# A nanobody against a bacterial DUF4359 domain-containing protein

A helical glutamate sits among nonpolar side chains on the target, a bacterial DUF4359 domain-containing protein. The site spreads from that helix onto neighboring loops.

Target sequence: MLAIALGGLVLAATAAEASSPDAWAKHEKEVISSCLKTSGLRNAQPVGKIVNFADDVGYDALLVRGNYPQAQMNNQVGQSLCLFNRKTRKAYTSEANQLKQPSTQSSQR

Starting nanobody: QVQLQESGGGLVQAGGSLRLSCAASAASAIFVKMGWYRQAPGKERAAAAAAFYSGKTFAADSVKGRFTISRDNAKNTVYLQMNSLKPEDTAVYYCAAFELDSDRDNYWGQGTQVTVSS

Computed backbone of the complex, before any changes:
Amino acid sequence: MLAIALGGLVLAATAAEASSPDAWAKHEKEVISSCLKTSGLRNAQPVGKIVNFADDVGYDALLVRGNYPQAQMNNQVGQSLCLFNRKTRKAYTSEANQLKQPSTQSSQR
Amino acid sequence: QVQLQESGGGLVQAGGSLRLSCAASAASAIFVKMGWYRQAPGKERAAAAAAFYSGKTFAADSVKGRFTISRDNAKNTVYLQMNSLKPEDTAVYYCAAFELDSDRDNYWGQGTQVTVSS
């Protein structure tokens, strides 16, 4: 009979931790992790923010930067654009060096 | 390892404002979430606001409309602008960060005191 009173304490704990932040954390971890893994780059890092397309497109986009893993590339920096499908939960990457500034990387615009 | 450095706390009159900052040390760590928790004397620590890598934010109902959280992903730094402060906002404010590769382990700052006088 007294176990029901303990249920009230559980409700207080759940109220302090709204479920929306946890759902967002899980989603963002998946997008970032999948994109970094699929890029094939060493030391891969996300660049900028995740871009969320509308639901009728259903993709999140993320730019990824890292080092080419091939020894002959001498750790040159590479950049890939990742598209993460929110329904299938698969990531696709393509080399995106054309999205960078010229090799000087300064005052392009 | 990762260390979090908080700043910006202090004593302020009710109705006033403060801006907290928290920078994560070095490393190429990726923080999926950075945020602020607060603990008033004799109370349990509670979430105040969080900012995700994407820019999505959450705030506790008690601070919505008064506190604004933002982050700079390149600097691994999170900011909390606190406006229209009330005496019940008096607490130690802790910065916390969730790293991509870590399980549920958080990194925590040492805390900064915010005191709001009536």

All structures and binding effects here come from computation, not experiment. Numbering is sequential along each chain, without an antibody scheme.

Initially, the binder's CDR2 hydrogen-bonds to that glutamate, Glu28, through Tyr53 and Ser54, while its Phe52 and Phe58 cover target Pro21 and Trp24. CDR1 meets the helix and target Pro46, and CDR3 meets target Lys29 and Ile32. Each mutant derives from the running best and is compared with it; only favored substitutions carry forward.

## Phe98 to Gln

Gln at CDR3 position 98 is predicted to bind better and enters the running best. Phe had no steady target contact, whereas Gln grazes target Ala25 and Lys29. A flexible polar group may suit this edge, but the pose also shifts, leaving the cause uncertain.

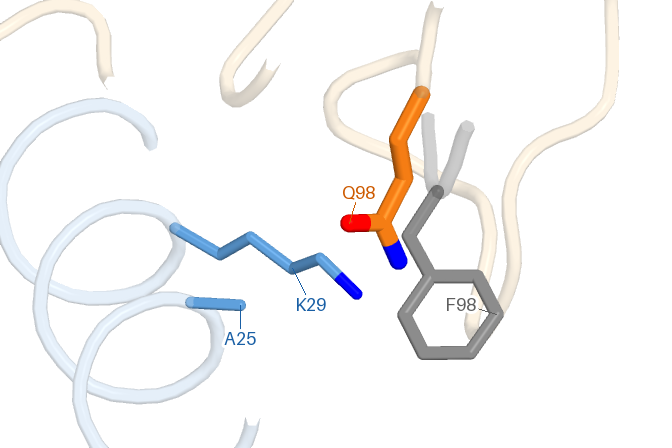
Phe98 to Gln beside target Ala25 and Lys29, with the old side chain gray, the new orange and target residues blue. Throughout, dashed lines are the polar contacts of just the one model drawn; the discussion ignores those that don't recur across predictions.

## Val32 to Leu, Phe52 to Trp, Leu100 to Tyr

The calculation strongly disfavors these three enlargements. The original residues all lie against the target helix, between Pro21 and Ile32, and the mutant cannot be placed reliably. Crowding is plausible, though no single substitution can be blamed.

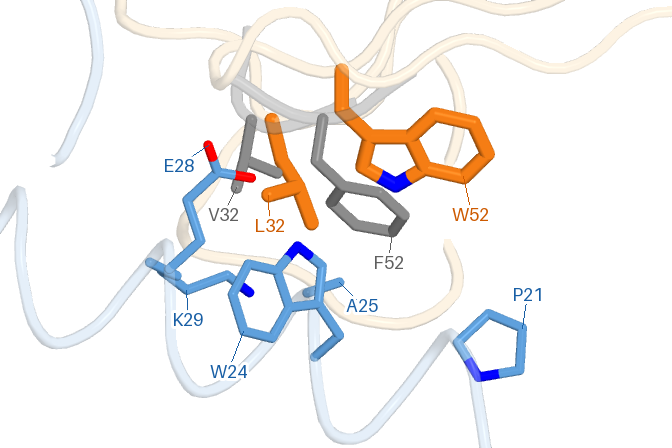
Phe52 to Trp and Val32 to Leu, with target Pro21, Trp24, Ala25, Glu28 and Lys29.

## Ile30 to Thr, Gly55 to Thr, Phe58 to Met

This combination is expected to be a far weaker binder. Binder Ile30 had rested on target Gln45 and Pro46, Gly55 had brushed Lys49, and Phe58 had covered Ser20, Pro21 and Trp24. No dependable complex emerges, perhaps because nonpolar contact suffers at both ends of the site.

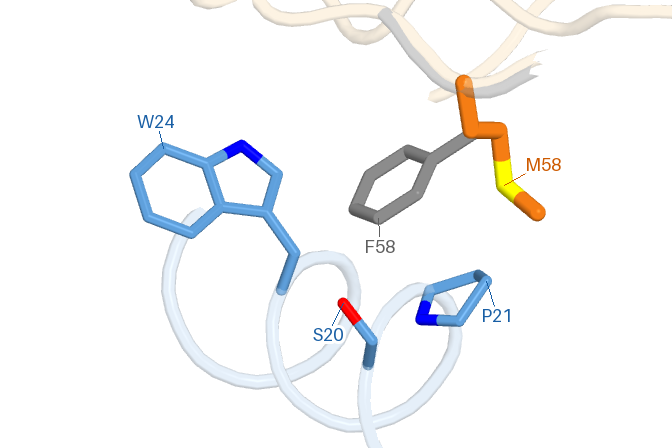
Phe58 to Met, overlaid on the earlier pose, with target Ser20, Pro21 and Trp24.

## Gly55 to Pro, Phe58 to Tyr, Ser102 to Val

Together, these substitutions are predicted to bind far worse. They stiffen CDR2, add a hydroxyl to the ring over target Pro21, and branch the residue whose backbone bonds to target Lys29. With the mutant's placement uncertain, their effects cannot be separated.

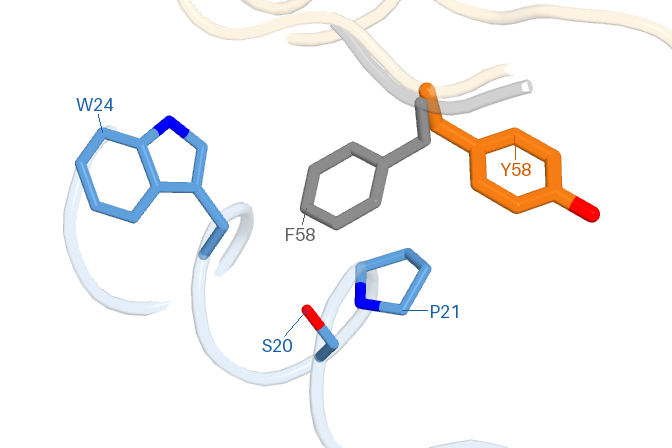
Phe58 to Tyr, overlaid on the earlier pose, with target Ser20, Pro21 and Trp24.

## Tyr53 to Ser, Ser54 to His, Phe58 to Ala

This reworked CDR2 is heavily disfavored by the calculation. It gives up the rings that met target Ile32, Pro46, Pro21 and Trp24, along with the serine hydroxyl bonded to target Glu28. Any of these losses might explain why no convincing arrangement is found.

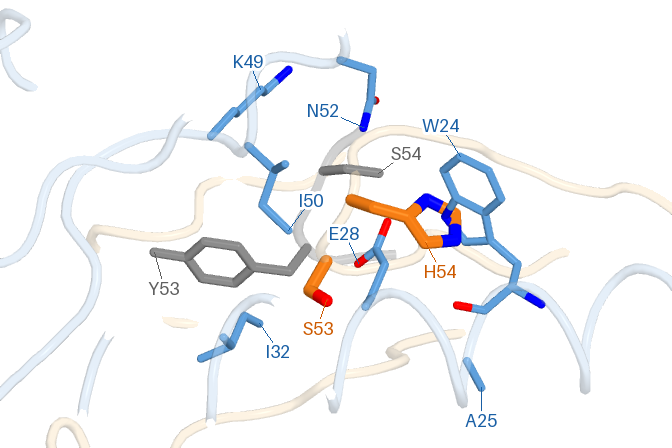
Tyr53 to Ser and Ser54 to His, overlaid on the earlier pose, near target Trp24, Glu28, Ile32 and Ile50.

## Glu99 to Tyr

Tyr at CDR3 position 99 is expected to make a weaker binder. Both residues only skim target Lys29, so the contacts do not explain the decline. Lost attraction between the acid and the lysine is one possibility.

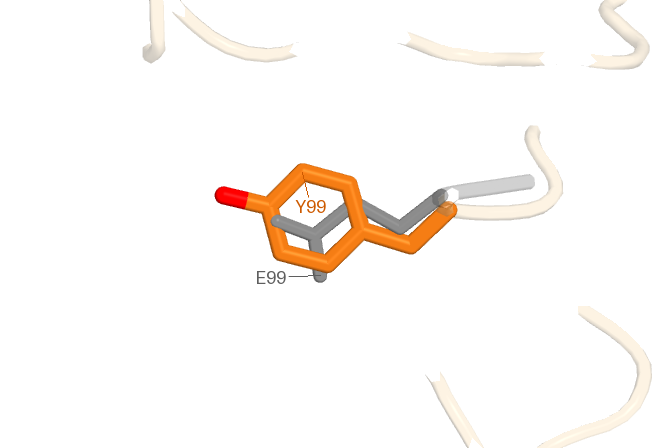
Glu99 to Tyr, with no target residue near enough to draw.

## Leu100 to Pro

With Pro at position 100, predicted binding is far worse. Leu had leaned on target Lys29 and Ile32; the mutant has no trustworthy pose. Proline reaches less far and restricts the backbone, so it may both remove contact and distort CDR3.

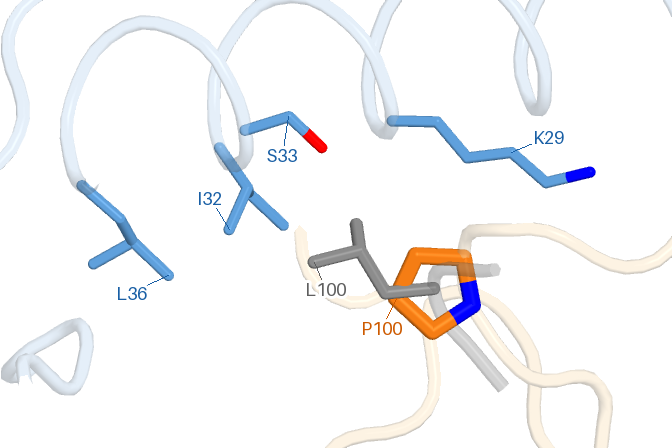
Leu100 to Pro, overlaid on the earlier pose, with target Lys29, Ile32, Ser33 and Leu36.

## Ser102 to Asp

The calculation disfavors Asp at CDR3 position 102. The backbone hydrogen bond to target Lys29 survives, and the contacts offer no explanation. Adding an acid near a lysine does not guarantee a gain.

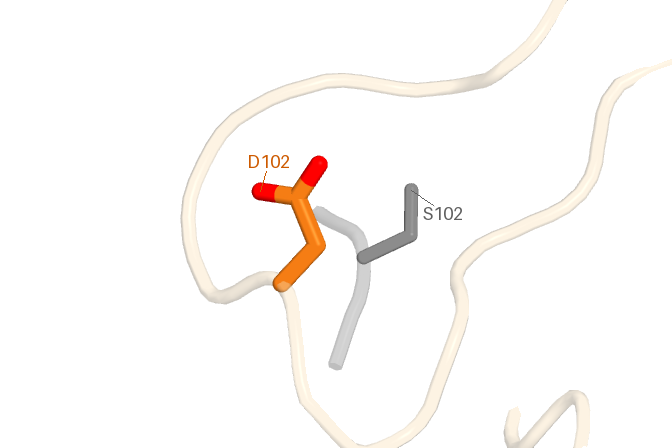
Ser102 to Asp, with no target residue within drawing range.

## Tyr53 to His

His at CDR2 position 53 is favored by the calculation and joins the running best. It keeps the backbone bond to target Glu28 and the contacts with Ile32 and Pro46, and now also meets Lys49. Its hydrogen bond to the target backbone moves from Gly48 to Ile50, while binder framework residue Asn73 takes up Gly48. The smaller ring may let the binder match this loop's backbone more fully.

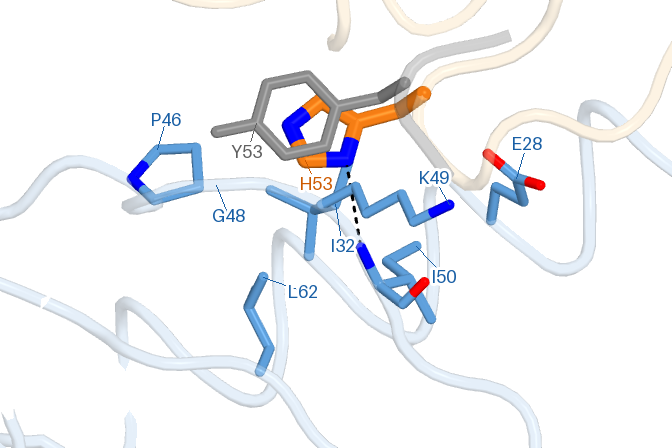
Tyr53 to His among target Glu28, Ile32, Pro46, Gly48, Lys49 and Ile50.

## Ser54 to Thr

Thr at position 54 is expected to give a much weaker binder. Ser bonds to target Glu28 through both backbone and side chain while nestling against Ile50. Thr retains a hydroxyl yet yields no reliable complex, suggesting there is little room for its methyl group.

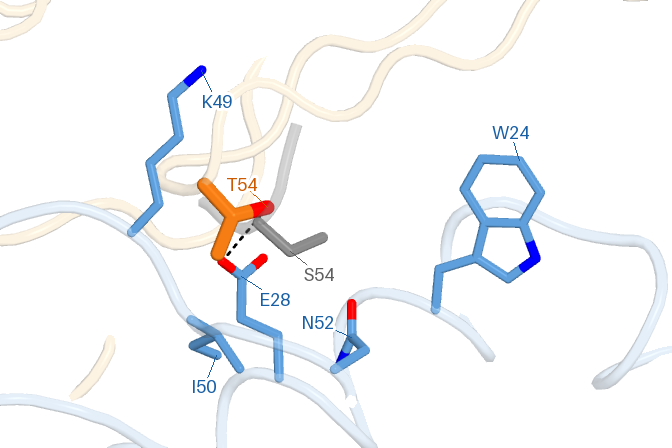
Ser54 to Thr near target Trp24, Glu28 and Ile50.

## Ser54 to Asn

Asn at the same position is also predicted to bind far worse. Its placement is unresolved. An amide can donate hydrogen bonds, but probably reaches too far to reproduce serine's fit between target Glu28 and Ile50.

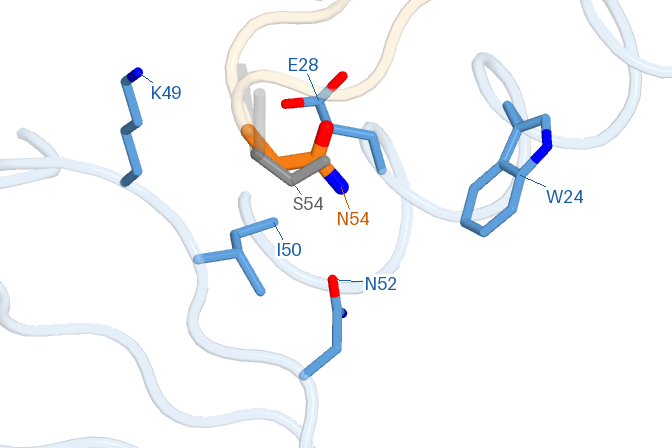
Ser54 to Asn near target Glu28, Ile50 and Asn52.

## Leu100 to Gly

Removing the Leu100 side chain is strongly disfavored by the calculation. Gly loses target Ile32 and scarcely reaches Lys29, and a new hydrogen bond from binder Ser54 to target Asn52 does not compensate. Since rigid Pro and flexible Gly both fare poorly, leucine's nonpolar surface is probably what matters.

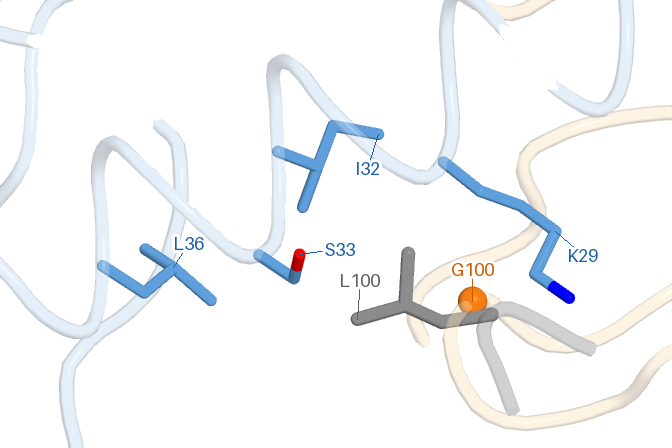
Leu100 to Gly opposite target Lys29, Ile32, Ser33 and Leu36.

## Phe58 to Tyr

On its own, Tyr at position 58 is predicted to bind much worse. The ring keeps target Pro21 but leaves Ser20 and Trp24. Binder Lys33 gains contacts, including a salt bridge to target Asp22, while binder Ser28 and Ile30 lose target Gln45, and Ile30 also loses Ile32. The added hydroxyl seems to unsettle even the far end of the interface.

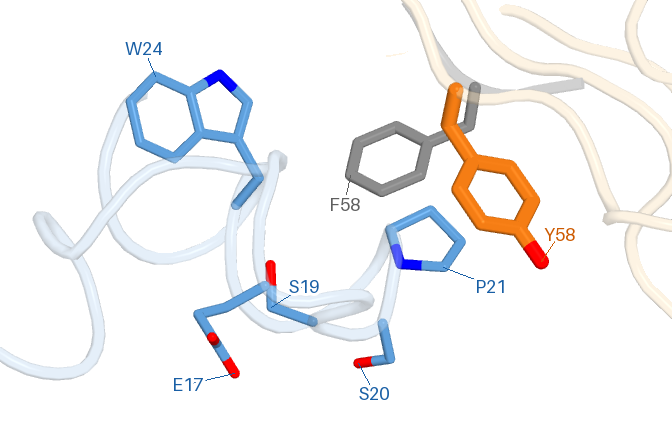
Phe58 to Tyr beside target Ser19, Ser20, Pro21 and Trp24.

## Val32 to Asp

A far weaker binder is expected with Asp at CDR1 position 32. Val lay against target Glu28 and Lys29; the mutant adopts a different pose, with Asp just reaching target Asn52. Burying a negative charge beside Glu28 would probably be costly.

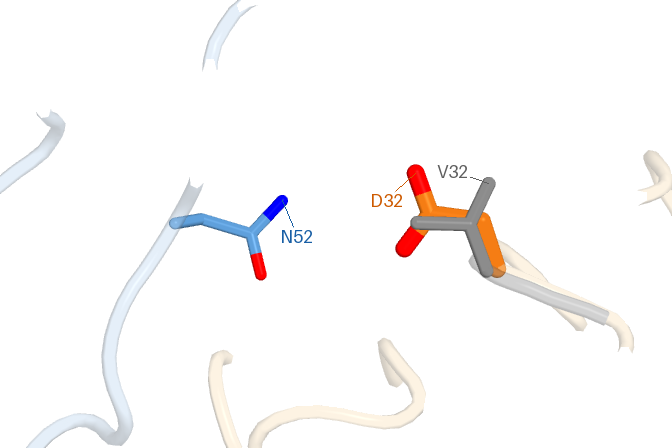
Val32 to Asp near target Asn52, with the old binder overlaid on the new pose.

## Phe58 to Pro

The calculation strongly disfavors Pro at position 58. It retains target Trp24 but loses Ser20 and Pro21. Binder His53 and Ser54 also lose interactions with target Ile50, and Ile30 with target Ile32, although binder Lys56 gains a hydrogen bond to target Asn52. Phe apparently spans this patch as neither Pro nor Tyr can.

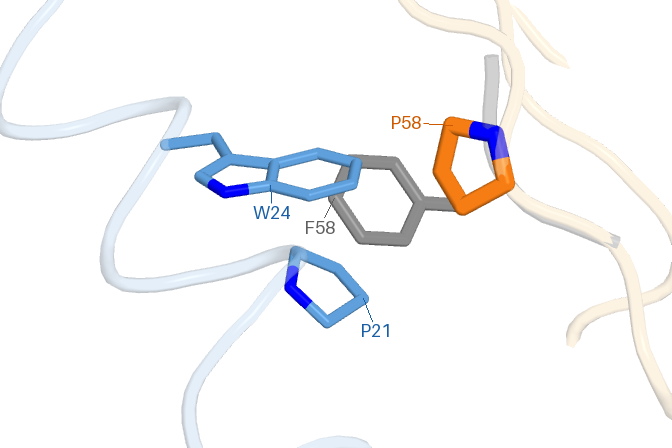
Phe58 to Pro near target Pro21 and Trp24, with the old binder overlaid on the new pose.

## Ser28 to Thr, Lys56 to Glu, Glu99 to Asp

This triple mutant is expected to be a stronger binder and becomes the running best. Each position keeps its target partner: Thr28 bonds through its backbone to Gln45, Glu56 rests on Trp24, and Asp99 grazes Lys29. Binder Val32 gains target Ala25, while binder Ile30 loses target Ile32. These small changes do not clearly explain the gain, and no substitution can be credited alone.

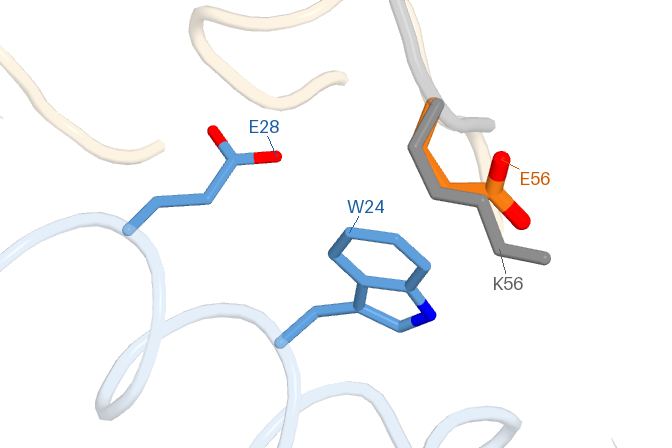
Lys56 to Glu beside target Trp24 and Glu28.

## Ile30 to Trp

Trp at CDR1 position 30 is predicted to bind far worse. Ile fitted against target Gln45 and Pro46, whereas the mutant finds no well-defined position. The indole may be too bulky for this stretch of loop.

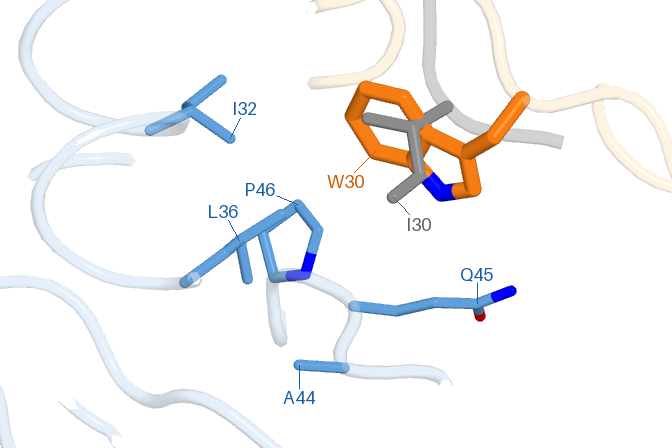
Ile30 to Trp near target Ile32, Leu36, Gln45 and Pro46.

## Ser54 to Val, Gln98 to Trp, Ser102 to Asp

These substitutions are strongly disfavored by the calculation, which produces no credible pose. Val lacks the hydroxyl that bonded to target Glu28, Trp adds bulk near target Ala25 and Lys29, and binder Asp102 was already disfavored alone. Earlier mutants make position 54 a likely contributor, though it is not isolated here.

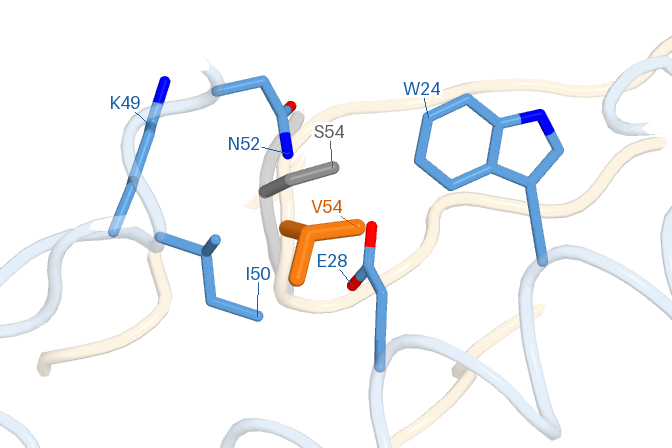
Ser54 to Val, overlaid on the earlier pose, near target Trp24, Glu28 and Ile50.

## The resulting design

The overall best carries Ser28 to Thr, Tyr53 to His, Lys56 to Glu, Phe98 to Gln and Glu99 to Asp. It is predicted to bind far better than the starting nanobody, and its interface is modelled with confidence.

Final sequence: QVQLQESGGGLVQAGGSLRLSCAASAATAIFVKMGWYRQAPGKERAAAAAAFHSGETFAADSVKGRFTISRDNAKNTVYLQMNSLKPEDTAVYYCAAQDLDSDRDNYWGQGTQVTVSS

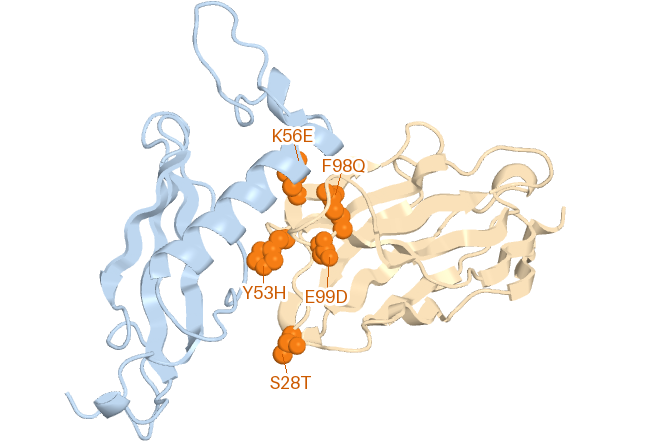
The final complex, with the target pale blue, the binder pale orange and the substituted side chains as orange spheres.

## What this target wants from a binder

The predictions favor a compact polar center in CDR2: Ser54 hydrogen-bonded to target Glu28, and His53 against the target loop from Pro46 to Ile50. Around it they favor closely fitted nonpolar side chains, with binder Phe52 and Phe58 over target Pro21 and Trp24, Val32 against the helix, Ile30 on target Gln45 and Pro46, and Leu100 across target Lys29 and Ile32. Phe52 was never changed alone, so its role is less certain.

At the binder's rim, the calculation prefers Gln to Phe at 98, an acid to Tyr at 99, and Ser to Asp at 102. It argues against enlarging Ser54 or Ile30, putting an acid at 32, shortening Leu100 or replacing Phe58. Even an added methyl at 54 or hydroxyl at 58 carries a large predicted cost.